# A nanobody interface at the C-terminus of a DNA methyltransferase

The most distinctive residue of this site is a phenylalanine that ends the target chain, next to a helix and several loops. The target is a methylated-DNA--[protein]-cysteine S-methyltransferase from Lactobacillaceae, possibly a single domain of it, and the binder is a nanobody (VHH). All structures and binding changes described here are computational predictions, not laboratory measurements.

Target sequence: MRLFTNYIDTPIGKMVSISDDNYLYLLQFTDSKKLDLRVQQVCKFYKAKLVEQPTAVYFTLKKQLTAYFLKEIDTFSVSLALNGTPFQKRVWNILQSTHSGELLTYKKIAELLGSSGKSQAVGNANGANKIAIIIPCHRVINANGSLGGYAGGLSRKMFLLSLESKNVTLF

Starting nanobody: QVQLQESGGGLVQAGGSLRLSCAASGNVTSDNPMGWYRQAPGKEREFVAGILFSVTEYADSVKGRFTISRDNAKNTVYLQMNSLKPEDTAVYYCAAKLNLFEPPYWGQGTQVTVSS

The predicted pose of the binder on its target:
Amino acid sequence: MRLFTNYIDTPIGKMVSISDDNYLYLLQFTDSKKLDLRVQQVCKFYKAKLVEQPTAVYFTLKKQLTAYFLKEIDTFSVSLALNGTPFQKRVWNILQSTHSGELLTYKKIAELLGSSGKSQAVGNANGANKIAIIIPCHRVINANGSLGGYAGGLSRKMFLLSLESKNVTLF
Amino acid sequence: QVQLQESGGGLVQAGGSLRLSCAASGNVTSDNPMGWYRQAPGKEREFVAGILFSVTEYADSVKGRFTISRDNAKNTVYLQMNSLKPEDTAVYYCAAKLNLFEPPYWGQGTQVTVSS
Repeated sequence: MRLFTNYIDTPIGKMVSISDDNYLYLLQFTDSKKLDLRVQQVCKFYKAKLVEQPTAVYFTLKKQLTAYFLKEIDTFSVSLALNGTPFQKRVWNILQSTHSGELLTYKKIAELLGSSGKSQAVGNANGANKIAIIIPCHRVINANGSLGGYAGGLSRKMFLLSLESKNVTLF
Repeated sequence: QVQLQESGGGLVQAGGSLRLSCAASGNVTSDNPMGWYRQAPGKEREFVAGILFSVTEYADSVKGRFTISRDNAKNTVYLQMNSLKPEDTAVYYCAAKLNLFEPPYWGQGTQVTVSS
């Protein structure tokens, strides 16, 4: 199976995507510490060889990311191929049901899954997200209001939250 | 532990230029949002300019005249102020955010005085 890599410049850094003509499989910042691991996981699961070549999904993704950072859209229409455990997919599905400007806590997500007391497992699933921004793991914070972690770095989490918020300023 | 040290203020004639510097240390890194605010006598502190990554923001009153920049290696933020007007007279404060939902940390301020 062949999957295709592309690069997208954003105001908060360069991203790499893995896609074909039907699905987006990965979207990550190129300086993410776990990038190589996540790319390897996608390639192993699909038995895929990577080729640098544009796809229909890439062109749609690039257009939508540009519009998102300009605050022209707050939702994405690209189809996603999720690679993860059933628990991880349930966490990611809850995230996808949120709207721009909403926040969730790790505790609340655990409660929604019927897994009260499993906030750390939710955090681990949130951190395993291979499709940054579109699966909005940046919207999850600690119950005490602290930001928690983000694979792209806390400065990007602050940026994405401020971009999506009407009431919180970055500066 | 956040330390923000402003410099570069002074007295300048209208139409002149100044460059402010803010050296950051402690928990502030090149990845934190940083910026400049100012407070004129009898007025509230107001936003001037901010920077994070390649993203910059400016107050409308300074657009086209002021430029914010950052030297990540020196952990220093600059404000180049051109075409200065008497209404730009204020104490200029460097600011840094470590948490989006908390107030910024402030420097001690540097005085800018623009004479007519």

Residues are numbered sequentially along each chain, without an antibody numbering scheme. Each mutant is built on the running best, initially the starting nanobody, and compared with it.

## The target's tail and its surroundings

The thing to know about the P33G/N99G mutant is that it is predicted to weaken the interaction greatly. Nanobody Pro33, in CDR1, rests against target Met158, Leu170 and Phe171, whereas glycine only grazes the last two. Asn99, in CDR3, has little contact to lose, but nearby Phe101 leaves target Leu147 and Val168. Lost nonpolar surface and looser loops are plausible causes, though the two substitutions cannot be separated.

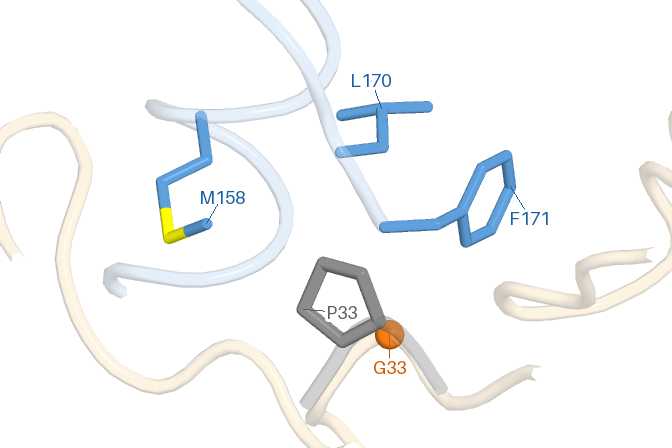
P33G beside target Met158, Leu170 and Phe171, with the old side chain in gray, the new one in orange and target residues in blue. Dashes in these pictures mark polar contacts in a single prediction; the description keeps to bonds found in a majority of the models.

According to the structural model, G50S decreases binding. At this CDR2 position, glycine scarcely reaches target Phe171, while serine lies against it. Nanobody Ala95 and Lys97 also gain contact with Phe171, but Leu52 and Glu57 lose theirs, and framework Tyr37 loses its hydrogen bond to the Phe171 backbone. Even a small side chain appears to displace the target's terminal residue.

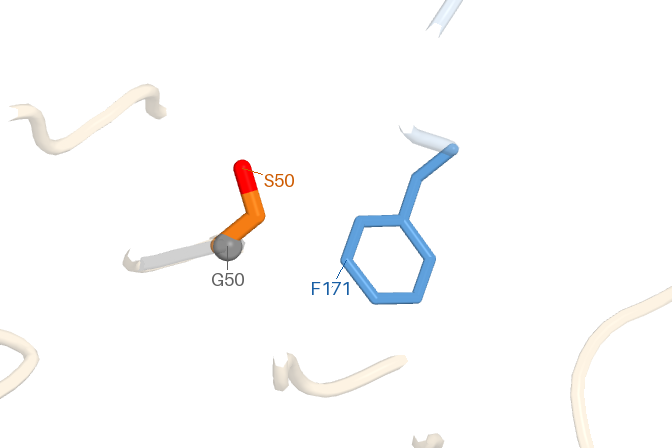
G50S beside target Phe171.

Our calculations indicate that F53A/K97Y strongly disfavors complex formation. In the running best, CDR2 Phe53 covers target Ile12, Ser155 and Arg156, and CDR3 Lys97 hydrogen-bonds to the backbone of target Thr169. Alanine removes an aromatic ring and tyrosine replaces a flexible amine with a rigid phenol. The mutant has no reliable pose, and either change could be responsible.

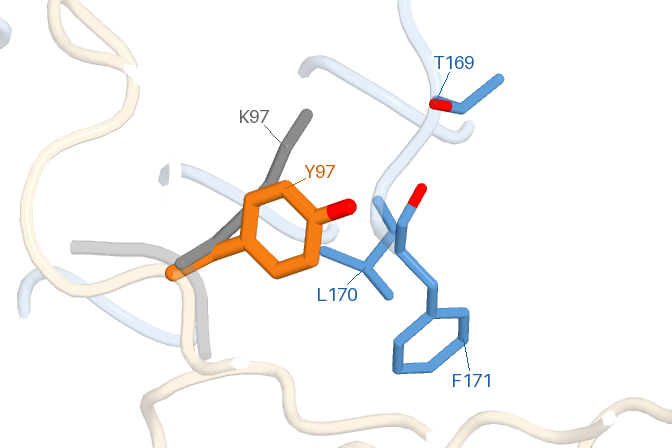
K97Y, overlaid on the earlier design's pose, with target Thr169, Leu170 and Phe171.

## CDR2 and CDR3 on either side of the helix

In terms of predicted binding, L52W is a large step backward from the running best. Nanobody Leu52 sits between the target's helix (Ser155, Phe159) and its tail (Leu170, Phe171). With tryptophan, no dependable complex emerges, suggesting that the indole is too large for this space.

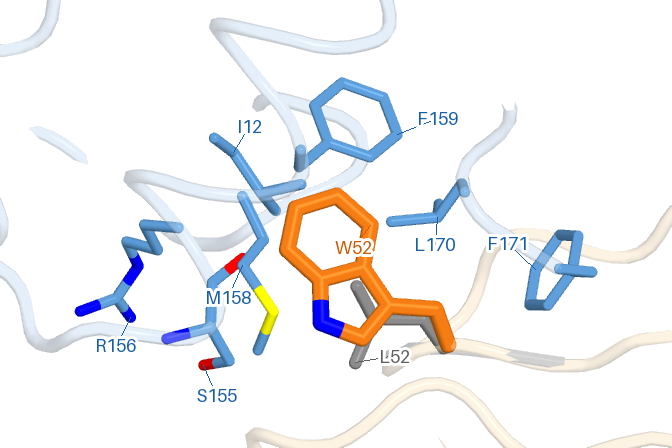
L52W, overlaid on the earlier design's pose, with target Ile12, Ser155, Arg156, Met158, Phe159, Leu170 and Phe171.

The L52V mutant's predicted affinity rises above that of the running best. Valine keeps target Phe159 and Phe171 but gives up Ser155 and Leu170, and nanobody Ser54 gains a backbone-to-backbone hydrogen bond with target Pro11. The shorter side chain may let CDR2 settle more comfortably, outweighing the loss of the Lys97 bond to target Thr169 and of the Phe101 contact with target Leu103. L52V is carried forward.

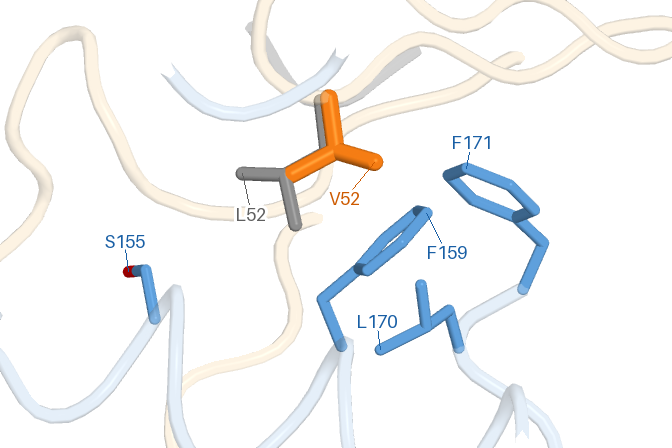
L52V with target Ser155, Phe159, Leu170 and Phe171.

The main point about I51P is that it is expected to weaken the interaction severely. Nanobody Ile51 only brushes target Phe171, yet the proline mutant cannot be placed with confidence. Direct contacts do not explain this. Proline lacks an amide hydrogen and restricts the backbone, so it may distort the strand leading into CDR2.

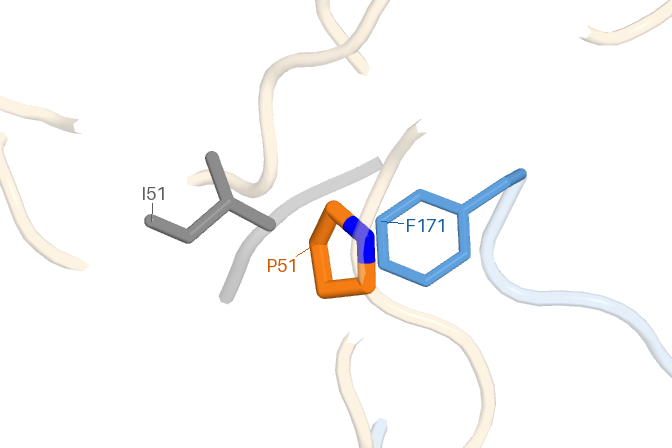
I51P, overlaid on the earlier design's pose, with target Phe171.

In the structural model, F101Y leaves binding essentially unaffected. CDR3 Phe101 lies against target Leu147 and Val168, and tyrosine keeps these contacts and adds Leu161. The shared ring probably does the work on this nonpolar patch, with the hydroxyl merely tolerated. Phenylalanine is retained.

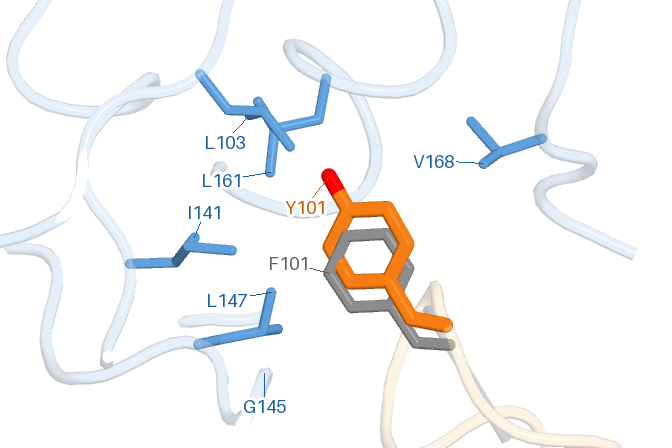
F101Y with target Leu103, Ile141, Gly145, Leu147, Leu161 and Val168.

By our calculations, V52F/N99M strongly disfavors complex formation. Nanobody Phe52 reaches target Ser155, Met158 and Leu170 as well as valine's partners, while Met99 loses the faint contacts that asparagine makes with target Leu147 and Met158. Ser54 loses its backbone-to-backbone bond with target Pro11, and Val55 also leaves that residue. The ring may push CDR2 out of position, but this mutant alone cannot assign the cause.

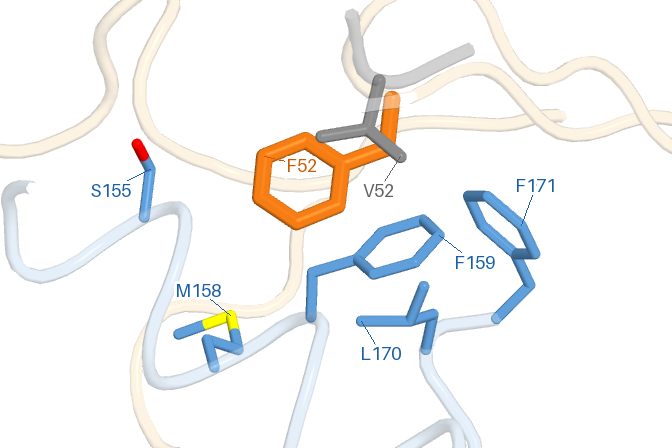
V52F with target Ser155, Met158, Phe159, Leu170 and Phe171.

For modelled binding, F53T is a major setback relative to the running best. Threonine replaces the nanobody ring that spans target Ile12, Ser155 and Arg156, and no convincing pose remains. A short, polar side chain presumably cannot bridge the loop and helix. Losing this ring could likewise suffice to explain F53A/K97Y.

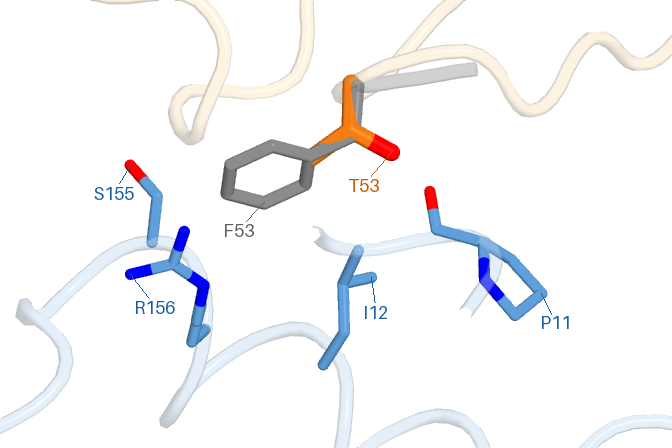
F53T, overlaid on the earlier design's pose, with target Pro11, Ile12, Ser155 and Arg156.

The V52E mutant's computed affinity sinks far below that of the running best. Nanobody Val52 is flanked by target Phe159 and Phe171, and glutamate yields no reliable complex. The likely cost is burying a carboxylate between aromatic rings that cannot replace its bonds to water.

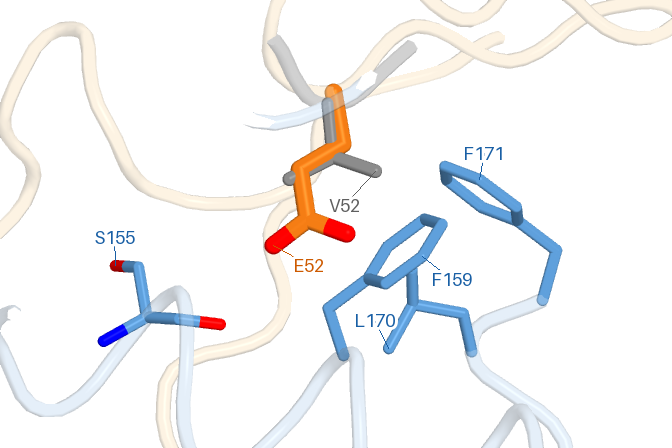
V52E with target Ser155, Phe159, Leu170 and Phe171.

What matters about V52F on its own is that it is predicted to weaken the interaction greatly. The ring adds target Ser155 and Leu170 to valine's contacts, and the Lys97 bond to target Thr169 returns, but nanobody Asp31 loses its backbone hydrogen bond to Ser155. N99M is therefore not needed for a large loss. The series at position 52 suggests that a compact aliphatic side chain fits better than a larger one that touches more.

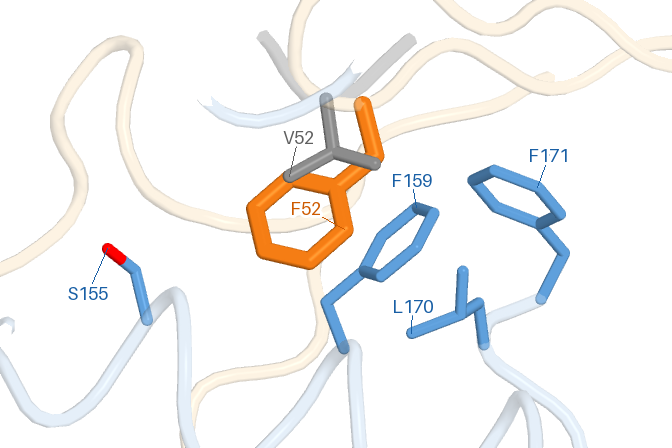
V52F with target Ser155, Phe159, Leu170 and Phe171.

## The loops and the edges of the interface

The structural model has N99V decreasing binding. Nanobody Asn99 is only marginally in contact with target Leu147 and Met158, and valine has no persistent contact at all. Leu100 gains target Leu147, but Phe101 loses both Leu147 and Val168. Asparagine may thus help shape CDR3, a role that a β-branched residue could fill poorly.

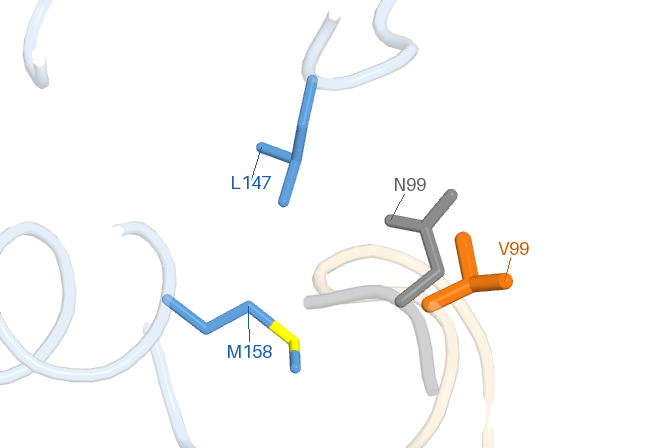
N99V with target Leu147 and Met158.

Our calculations find that N32D/V55R strongly disfavors complex formation. In CDR1, Asp32 forms a hydrogen bond to target Ser155, which asparagine only skims. In CDR2, Arg55 keeps target Phe159 but loses valine's contact with Pro11. Farther away, nanobody Tyr37 stops packing against target Phe171, and Phe101 leaves Leu147 and Val168. A long, charged side chain may suit the nonpolar Pro11 surface poorly, but neither substitution is tested alone.

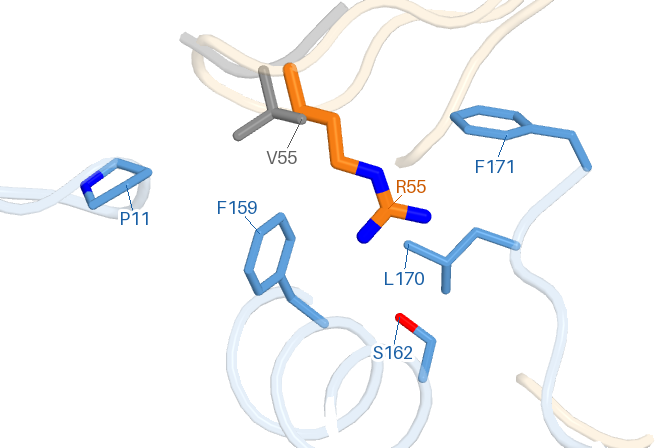
V55R with target Pro11, Phe159, Ser162, Leu170 and Phe171.

In terms of expected binding, M34N/K97G falls far behind the running best. Nanobody Met34 has only slight contact with target Phe171, as does Lys97 with Met158, Thr169 and Leu170, so contacts say little about why the mutant lacks a credible pose. Position 34 usually points into a nanobody's core, where asparagine could be destabilizing, and glycine could loosen the base of CDR3.

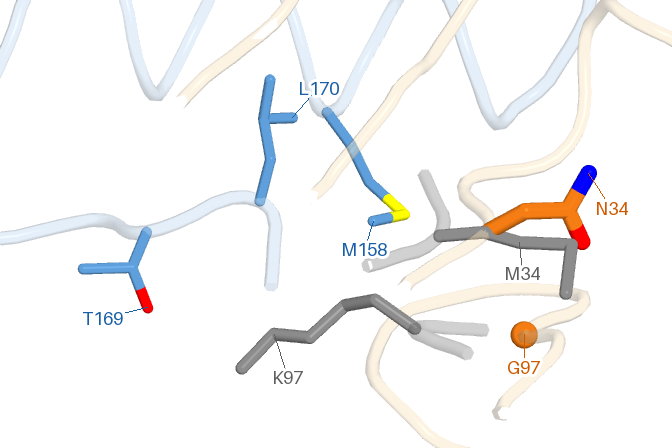
K97G and M34N with target Met158, Thr169 and Leu170.

The N32W/L98D mutant's modelled affinity climbs above that of the running best. Neither new side chain engages the target much: in CDR1, Trp32 grazes Ser155, as asparagine does, and in CDR3, Asp98 grazes Leu147 and Met158, where leucine just reaches Met158. Elsewhere, nanobody Asp31 now packs against Ser155, Lys97 regains its bond to the Thr169 backbone, and Phe101 returns to Leu103. The benefit may come from loop positioning, though the last two contacts also appear with V52F and cannot guarantee a gain. Both substitutions are carried forward, their separate contributions unknown.

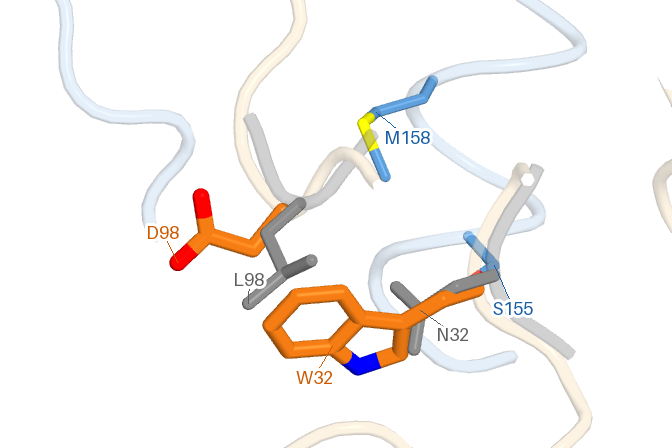
N32W and L98D with target Ser155 and Met158.

The thing to know about G50K/N99Q is that it is computed to weaken the interaction sharply. Nanobody Gln99 stays as peripheral as asparagine, while Lys50 presses against target Phe171, which glycine hardly meets. As with G50S, Ala95 and Lys97 gain contact with Phe171 and Tyr37 loses its hydrogen bond; Phe47 and Val52 also lose contact with the ring. The resemblance suggests crowding at position 50, although N99Q may contribute.

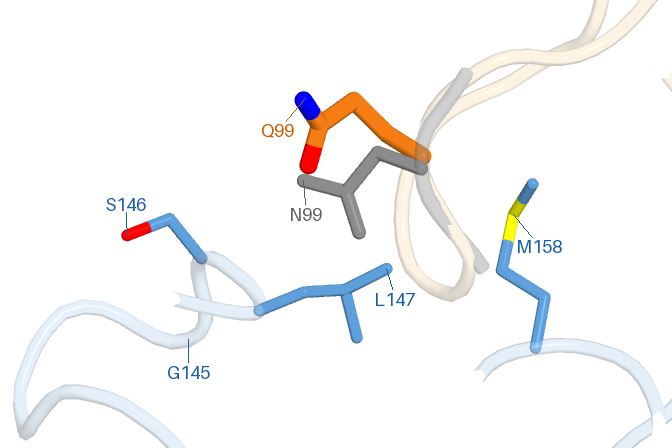
N99Q with target Gly145, Ser146, Leu147 and Met158.

## The assembled interface

The best design overall carries N32W, L52V and L98D. It is predicted to bind far better than the starting nanobody, with a confidently modelled interface.

Final sequence: QVQLQESGGGLVQAGGSLRLSCAASGNVTSDWPMGWYRQAPGKEREFVAGIVFSVTEYADSVKGRFTISRDNAKNTVYLQMNSLKPEDTAVYYCAAKDNLFEPPYWGQGTQVTVSS

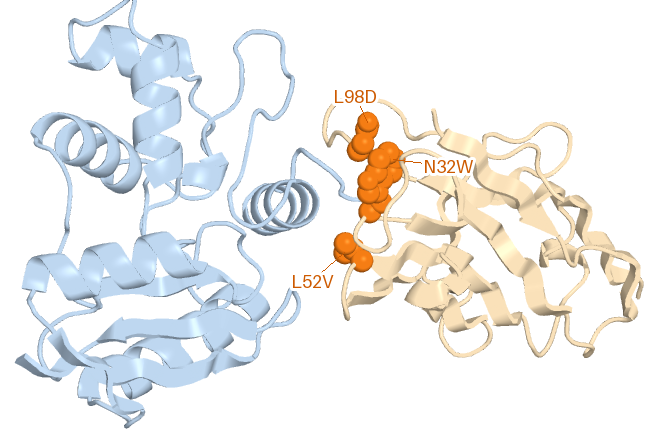
The final complex, with the target in pale blue, the nanobody in pale orange and side chains that differ from the start as orange spheres.

The predictions favor a binder that cradles target Phe171. Nanobody Pro33, Tyr37, Phe47, Val52 and Glu57 surround it, Tyr37 hydrogen-bonds to its backbone, and Gly50 appears to leave it room. Position 52 does best with a small hydrophobic side chain against target Phe159 and the tail. Position 53 favors its aromatic ring across target Ile12, Ser155 and Arg156, while Ser54 and Val55 engage target Pro11.

In CDR3, nonpolar Leu100 covers target Met158, Leu161, Val168 and Leu170, and position 101 accepts phenylalanine or tyrosine against Leu147 and Val168. Hydrogen bonds from the nanobody's Asp31 backbone to target Ser155, and from Lys97 to the target's Thr169 backbone, complete the interface. Trp32 and Asp98 are favored as a pair at its edge.

The predictions argue against adding a side chain at nanobody position 50, proline at 51, aromatic bulk or negative charge at 52, a small residue at 53 and valine at 99. Additional contacts are not enough in themselves, particularly when they come at the expense of those around target Phe171 or of nearby hydrogen bonds.